# A nanobody against an Eggerthellaceae response regulator

The binder covers a mostly helical face of a response regulator transcription factor from Eggerthellaceae. Glutamates lie among hydrophobic side chains here, bordered by loops carrying a histidine and a phenylalanine. All structures and effects on binding described below come from a prediction model, not from laboratory measurement.

Target: SRDRRGERDLEARVCLAAARYKLSPREQEVLAIWATGHTGAYIEKQLFISKNTVKTHLNHIYAKTKTANREELLELLEALDEQS

Starting nanobody: QVQLQESGGGLVQAGGSLRLSCAASGTTLRFKVVGWYRQAPGKERELVAGITSTGTTKYADSVKGRFTISRDNAKNTVYLQMNSLKPEDTAVYYCAVVNLFARPGSPTGFYWGQGTQVTVSS

Here is the predicted structure of the unmutated complex.
Amino acid sequence: SRDRRGERDLEARVCLAAARYKLSPREQEVLAIWATGHTGAYIEKQLFISKNTVKTHLNHIYAKTKTANREELLELLEALDEQS
Amino acid sequence: QVQLQESGGGLVQAGGSLRLSCAASGTTLRFKVVGWYRQAPGKERELVAGITSTGTTKYADSVKGRFTISRDNAKNTVYLQMNSLKPEDTAVYYCAVVNLFARPGSPTGFYWGQGTQVTVSS
């Protein structure tokens, strides 16, 4: 379906971003969920981590990718499509 | 296609042990959060134990100290070792993989196994 194709495209872009910007494995998990549009509270539940820990991971992601918010991060992920 | 195959359930006397297995096919469990859930008749499905790709675990209070979740990457399998079983542990146990890329409200938020029955007699 269209949802599954979008999920696969996002997964590939997140993997590329993690490699290019040297995200830790935990940062990669956080990015995956954050990029789908879920809340920080959902990330807390799914990854078994605190609110403060989620914030720390997001701040590290933003620092490593040189982005300031989710909108900029999503734009970056869209730009990482290496297949033409 | 992602498929989860549960095994290891059955009938056991109180105080006994069982080891449940969840073997994944159609994907690796790399970058996956895997959980064991259980559902007793008339009750809602509840998380029993979970494990992330980095090895972080969580347990329901009712099973702490008795159950251990673990991962074997070489076999693409997650286990639930259940010791000191009690009649209240009787339920259908389900393996689930969290779909980290599913959007909010998506019906594909989890991939579920078929379930395996665990029955603990007194």

Numbering is sequential along each chain, with no antibody scheme applied. Mutated residues belong to the binder, and their contact partners to the target. Each mutant is built on and compared with the reference, the best design so far.

## 1. Gly50 to Tyr, Thr56 to Asn, Thr108 to Gln

In CDR2, Gly50 grazes Phe48 and Thr56 hydrogen-bonds to Arg26, while Thr108 in CDR3 hydrogen-bonds to Glu7. Predicted binding worsens sharply with these mutations, and no reliable pose emerges. Tyrosine may crowd Phe48, but the three effects cannot be separated.

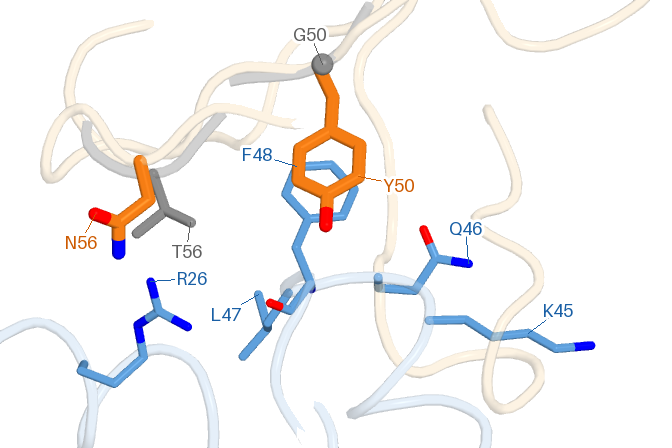
Gly50 to Tyr and Thr56 to Asn, overlaid on the earlier pose near Arg26 and Phe48, with old side chains gray, new ones orange and target residues blue. Here and below, any dashes link polar atoms that lie close in one sampled model; the text follows the consensus of the predictions, so the two can differ.

## 2. Ser53 to Asn, Thr56 to Ala, Pro104 to Arg

Ser53 hydrogen-bonds to Glu29 through backbone and side chain, Thr56 bonds to Arg26, and Pro104 rests against Gly37 and His38. The prediction places this mutant far below the reference. Its pose is uncertain, and any of the three mutations could be responsible.

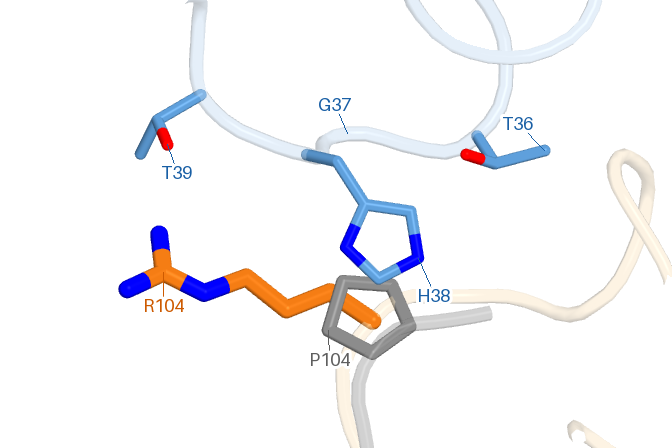
Pro104 to Arg, beside the target's Gly37 and His38.

## 3. Lys58 to Met, Ser106 to Ala, Thr108 to Ser

Lys58 lies against Phe48, Ser106 brushes Glu7, and Thr108 bonds to that same glutamate. Expected affinity drops steeply. Mild as the mutations look, the model cannot place the binder with confidence, leaving no contacts to explain the loss.

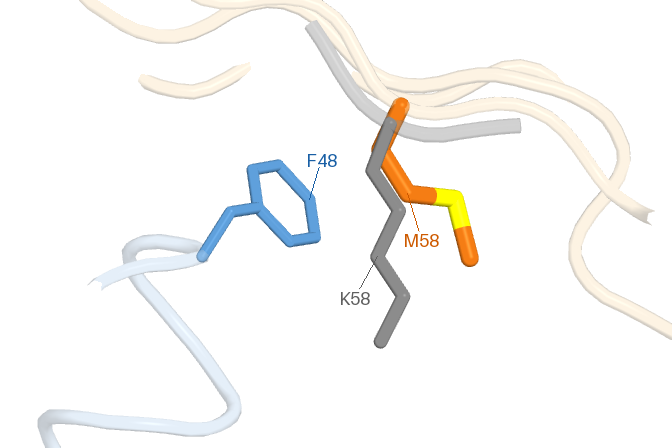
Lys58 to Met, beside the target's Phe48.

## 4. Thr56 to Gly, Asn99 to Leu, Leu100 to Met

Thr56 bonds to Arg26 and Asn99 to Glu7, while Leu100 sits against Glu29 and Ile33. With these mutations, the computed verdict is severe impairment. No dependable pose remains. Two hydrogen-bonding side chains go at once, which may contribute.

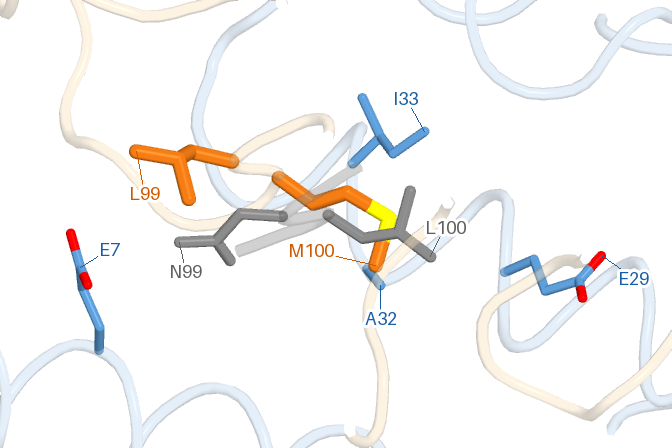
Asn99 to Leu and Leu100 to Met, near the target's Glu7, Glu29 and Ile33.

## 5. Leu100 to Thr

Here Leu100, the CDR3 residue against Glu29 and Ile33, changes alone. The nanobody is predicted to bind far worse and finds no convincing pose. Threonine, shorter and more polar, probably cannot cover the surface that leucine does.

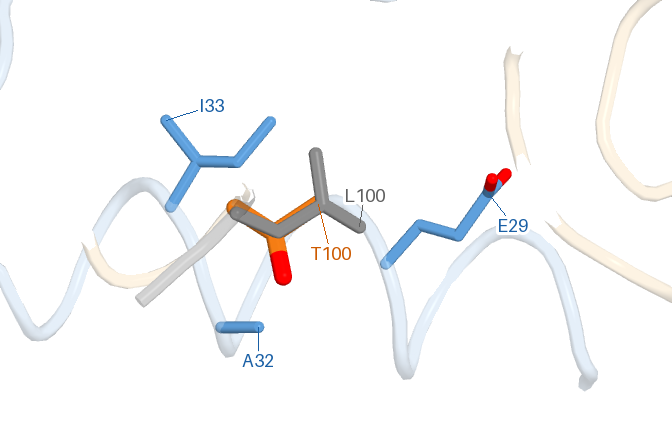
Leu100 to Thr, near the target's Glu29, Ala32 and Ile33.

## 6. Thr54 to Val

Thr54 in CDR2 leans on Pro25. Modelled binding improves with valine, and this mutant becomes the reference. Val54 keeps Pro25 and adds both packing and a backbone hydrogen bond with Glu29, although the binder's Phe101 loses touch with Glu7. Replacing a hydroxyl with a methyl preserves the shape and probably suits the nonpolar proline ring.

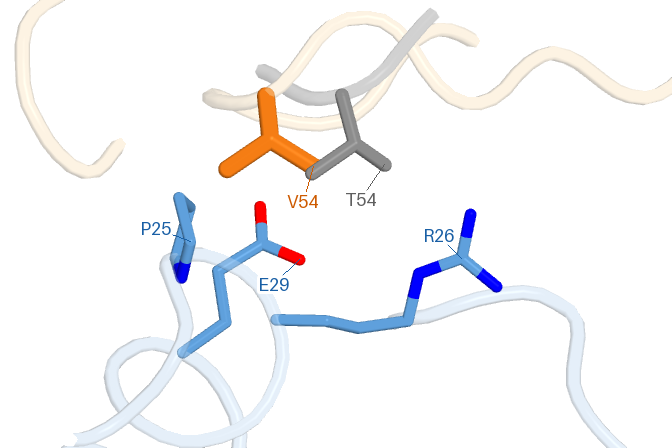
Thr54 to Val, near the target's Pro25, Arg26 and Glu29.

## 7. Thr108 to Asn

Thr108 hydrogen-bonds to Glu7. The prediction puts the asparagine mutant about level with the reference, which stays. Asn108 gives up the bond and rests against Arg4, so the bond seems dispensable or offset by the new contact.

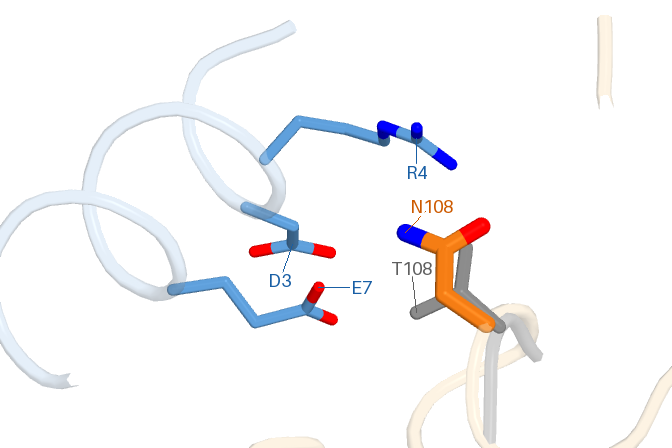
Thr108 to Asn, near the target's Arg4 and Glu7.

## 8. Phe31 to Tyr

In the reference, Phe31 of CDR1 contacts Glu11, Cys15 and Gln28. Predicted affinity decreases with tyrosine. The ring moves to Pro25, and the binder loses Val54's backbone bond to Glu29 and Thr56's bond to Arg26. The added hydroxyl may fit the original site poorly and so shift the binder.

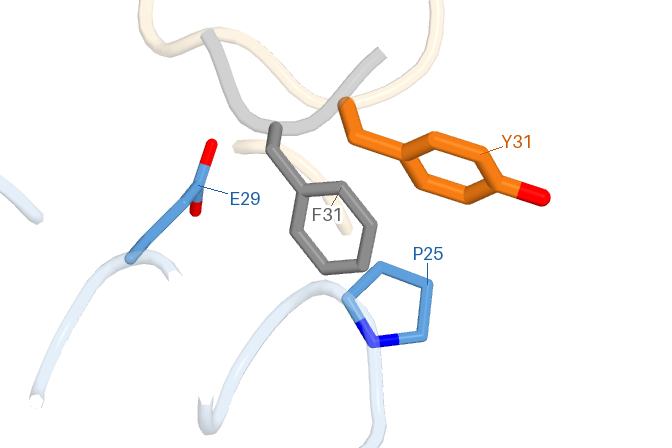
Phe31 to Tyr, with the old binder overlaid on the new pose near Pro25 and Glu29.

## 9. Lys58 to Gln

Lys58 in CDR2 lies against Phe48. With glutamine, the forecast is impaired binding. Gln58 still touches Phe48, so the contacts do not explain the loss, though lysine's longer hydrocarbon stretch or positive charge may suit the ring better.

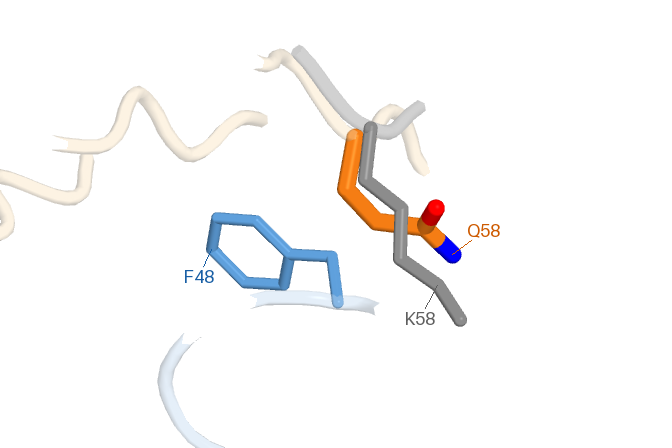
Lys58 to Gln, beside the target's Phe48.

## 10. Val33 to Asp

Val33 in CDR1 also meets Phe48. Aspartate makes the nanobody a much poorer binder in the model, with no trustworthy pose. Burying a carboxylate against an aromatic ring is likely to be costly.

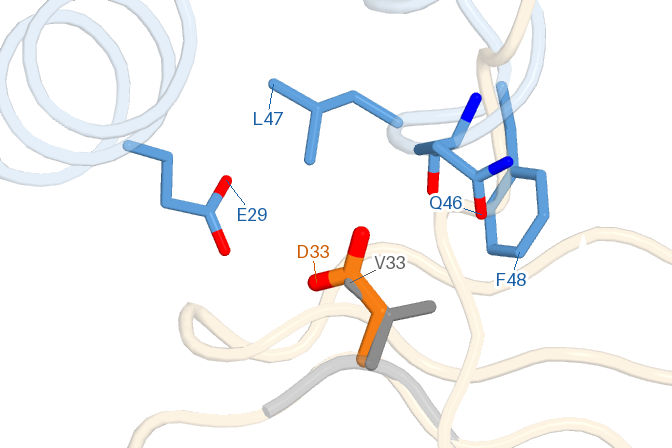
Val33 to Asp, overlaid on the earlier pose near the target's Leu47 and Phe48.

## 11. Thr56 to Tyr, Leu100 to Tyr, Phe101 to Tyr

Thr56 bonds to Arg26, Leu100 contacts Glu29 and Ile33, and Phe101 lies across Leu10, Glu11, Val14 and Ala32. Predicted binding worsens with the three tyrosines.

Tyr100 adds a hydrogen bond to Glu29 and reaches the target's Leu47, and Tyr101 adds Glu7 and Thr36. However, Tyr56 has no lasting partner, and the binder loses Ser53's backbone bond to Glu29 and Val54's contact with Pro25. The extra bulk in CDR3 may displace CDR2.

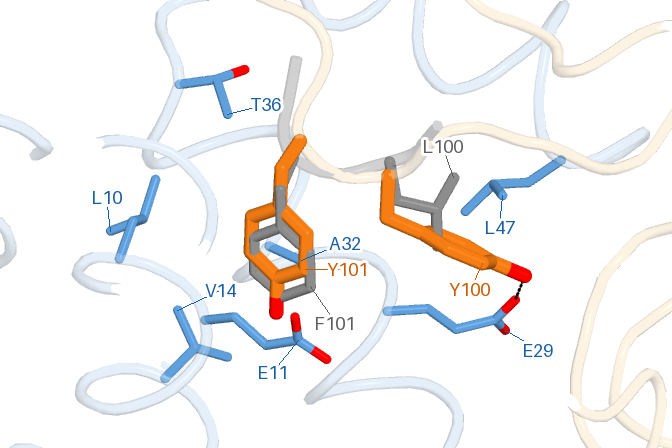
Leu100 to Tyr and Phe101 to Tyr, among the target's Leu10, Val14, Glu29 and Leu47.

## 12. Val98 to Ile

Val98 in CDR3 touches Gln46. The isoleucine mutant is computed to rank about level with the reference and is not kept. Ile98 has the same partner, suggesting room for an extra carbon but little reward for it.

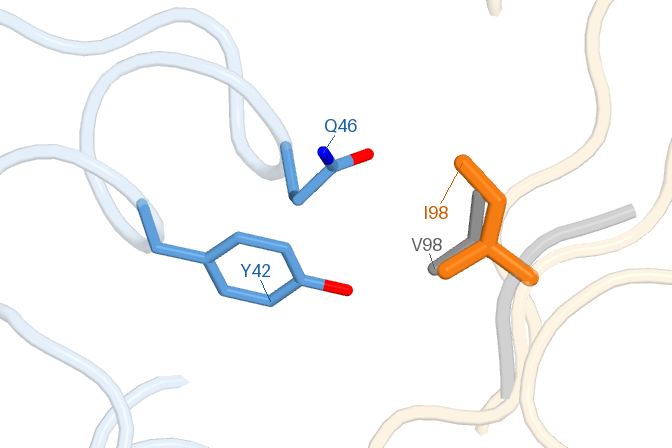
Val98 to Ile, near the target's Tyr42 and Gln46.

## 13. Leu100 to Phe

Leu100 lies against Glu29 and Ile33. Expected affinity falls far with phenylalanine. Phe100 keeps both partners and reaches the target's Leu47, but the binder's Thr52 loses Leu47 and Phe48, and Ser53 loses its backbone bond to Glu29. Despite a few new contacts elsewhere, the ring seems to push CDR2 out of place. Taken with threonine, this suggests a narrow size preference.

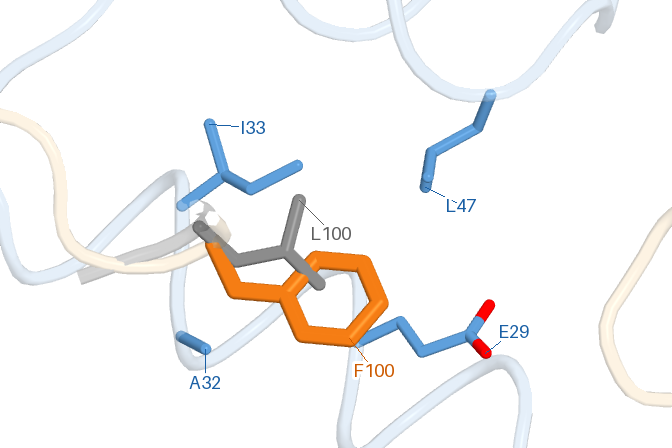
Leu100 to Phe, near the target's Glu29, Ile33 and Leu47.

## 14. Thr56 to Ser, Leu100 to Phe, Phe101 to Tyr

Thr56 bonds to Arg26, Leu100 meets Glu29 and Ile33, and Phe101 covers the patch around Val14. The modelled verdict on this combination is severe impairment. Ser56 makes no persistent contact, Tyr101 adds Glu7, and the binder's Gly109 and Phe110 reach Gln46. The losses at Thr52 and Ser53 repeat those seen with Phe100 alone, so that mutation could be enough to explain the result.

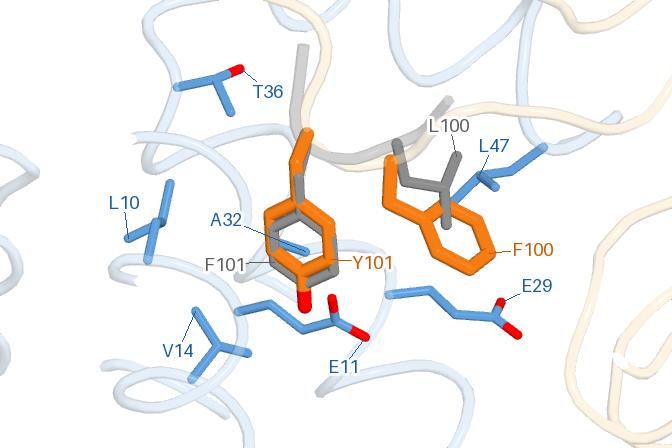
Leu100 to Phe and Phe101 to Tyr, among the target's Val14, Glu29, Ile33 and Leu47.

## 15. Asn99 to Asp

Asn99 hydrogen-bonds to Glu7. Aspartate is predicted to make the nanobody bind better, and this mutant becomes the reference. The contacts explain this poorly: Asp99 puts a like charge near Glu7, and the hydrogen bonds from the binder's Thr56 and Thr108 disappear. Leu100 does gain Ala32 and Pro104 gains Thr36, so CDR3 may sit more snugly.

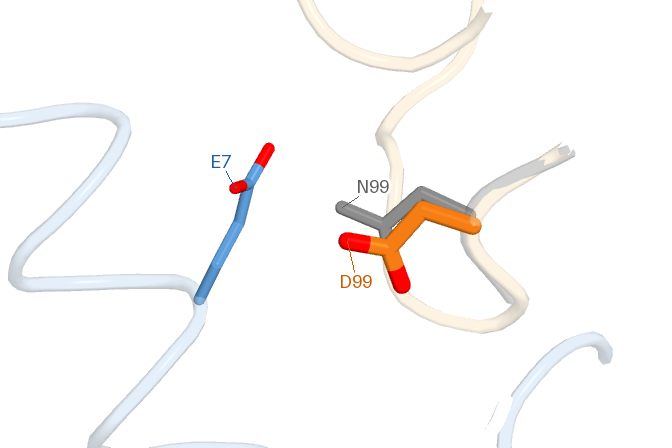
Asn99 to Asp, beside the target's Glu7.

## 16. Ile51 to Met, Asp99 to Ser, Pro107 to Gly

Ile51 only skims Phe48, Asp99 sits near Glu7, and Pro107 has no stable partner. Predicted binding improves, making this the new reference. Ser99 hydrogen-bonds to Glu7, while Met51 and Gly107 remain as peripheral as their predecessors. Trading repulsion for a hydrogen bond is a plausible cause, but no mutant isolates it.

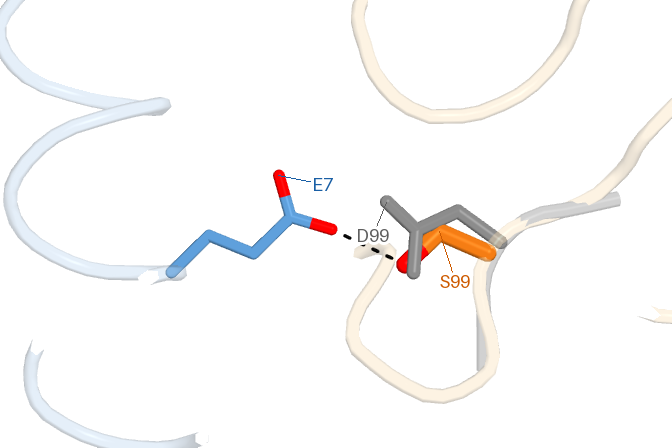
Asp99 to Ser, beside the target's Glu7.

## 17. Gly50 to Leu

Gly50 makes only glancing contact with Phe48. The prediction places the leucine mutant far below the reference. Leu50 does press against Phe48, so the new contact does not explain the loss. The ring may need the space that glycine leaves, which would also fit the earlier mutant containing Tyr50.

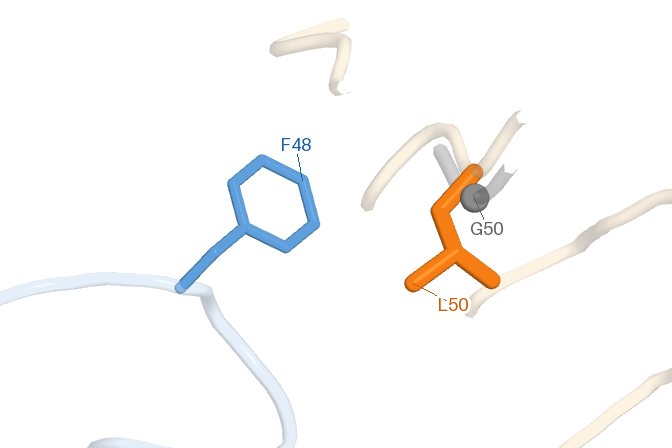
Gly50 to Leu, beside the target's Phe48.

## What the predictions favor

The best design is mutant 16, which carries Met51, Val54, Ser99 and Gly107. It has a confidently modelled interface and is predicted to bind far better than the starting nanobody.

Final nanobody: QVQLQESGGGLVQAGGSLRLSCAASGTTLRFKVVGWYRQAPGKERELVAGMTSVGTTKYADSVKGRFTISRDNAKNTVYLQMNSLKPEDTAVYYCAVVSLFARPGSGTGFYWGQGTQVTVSS

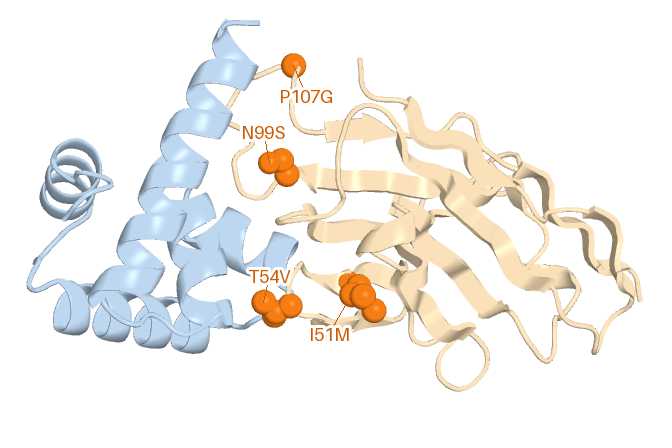
The final complex, with the target pale blue, the binder pale orange and side chains that differ from the start as orange spheres.

On the target's helices, the predictions favor well-fitted nonpolar side chains from the binder: Leu100 against Glu29, Ala32 and Ile33, Phe31 against Glu11 and Cys15, and Val54 against Pro25. The binder's Phe101 covers the patch around Leu10 and Val14, though it is never varied alone. Around the target's Phe48, the preferred binder residues are Val33, Lys58 and a glycine at 50.

The target's glutamates take small hydrogen-bond donors. Glu29 bonds to the binder's Thr52, Ser53 and Val54 backbone, and Glu7 to Ser99, although aspartate at 99 is also accommodated. The binder's Ala102 backbone and Pro104 hold the loop around the target's His38, while binder positions 98 and 108 tolerate the modest changes tried.

The predictions argue against threonine or an aromatic ring at binder position 100, aspartate at 33, bulk at 50, tyrosine at 31 and glutamine at 58. They also disfavor extra CDR3 contacts that come at the cost of CDR2's hold on the target's Glu29.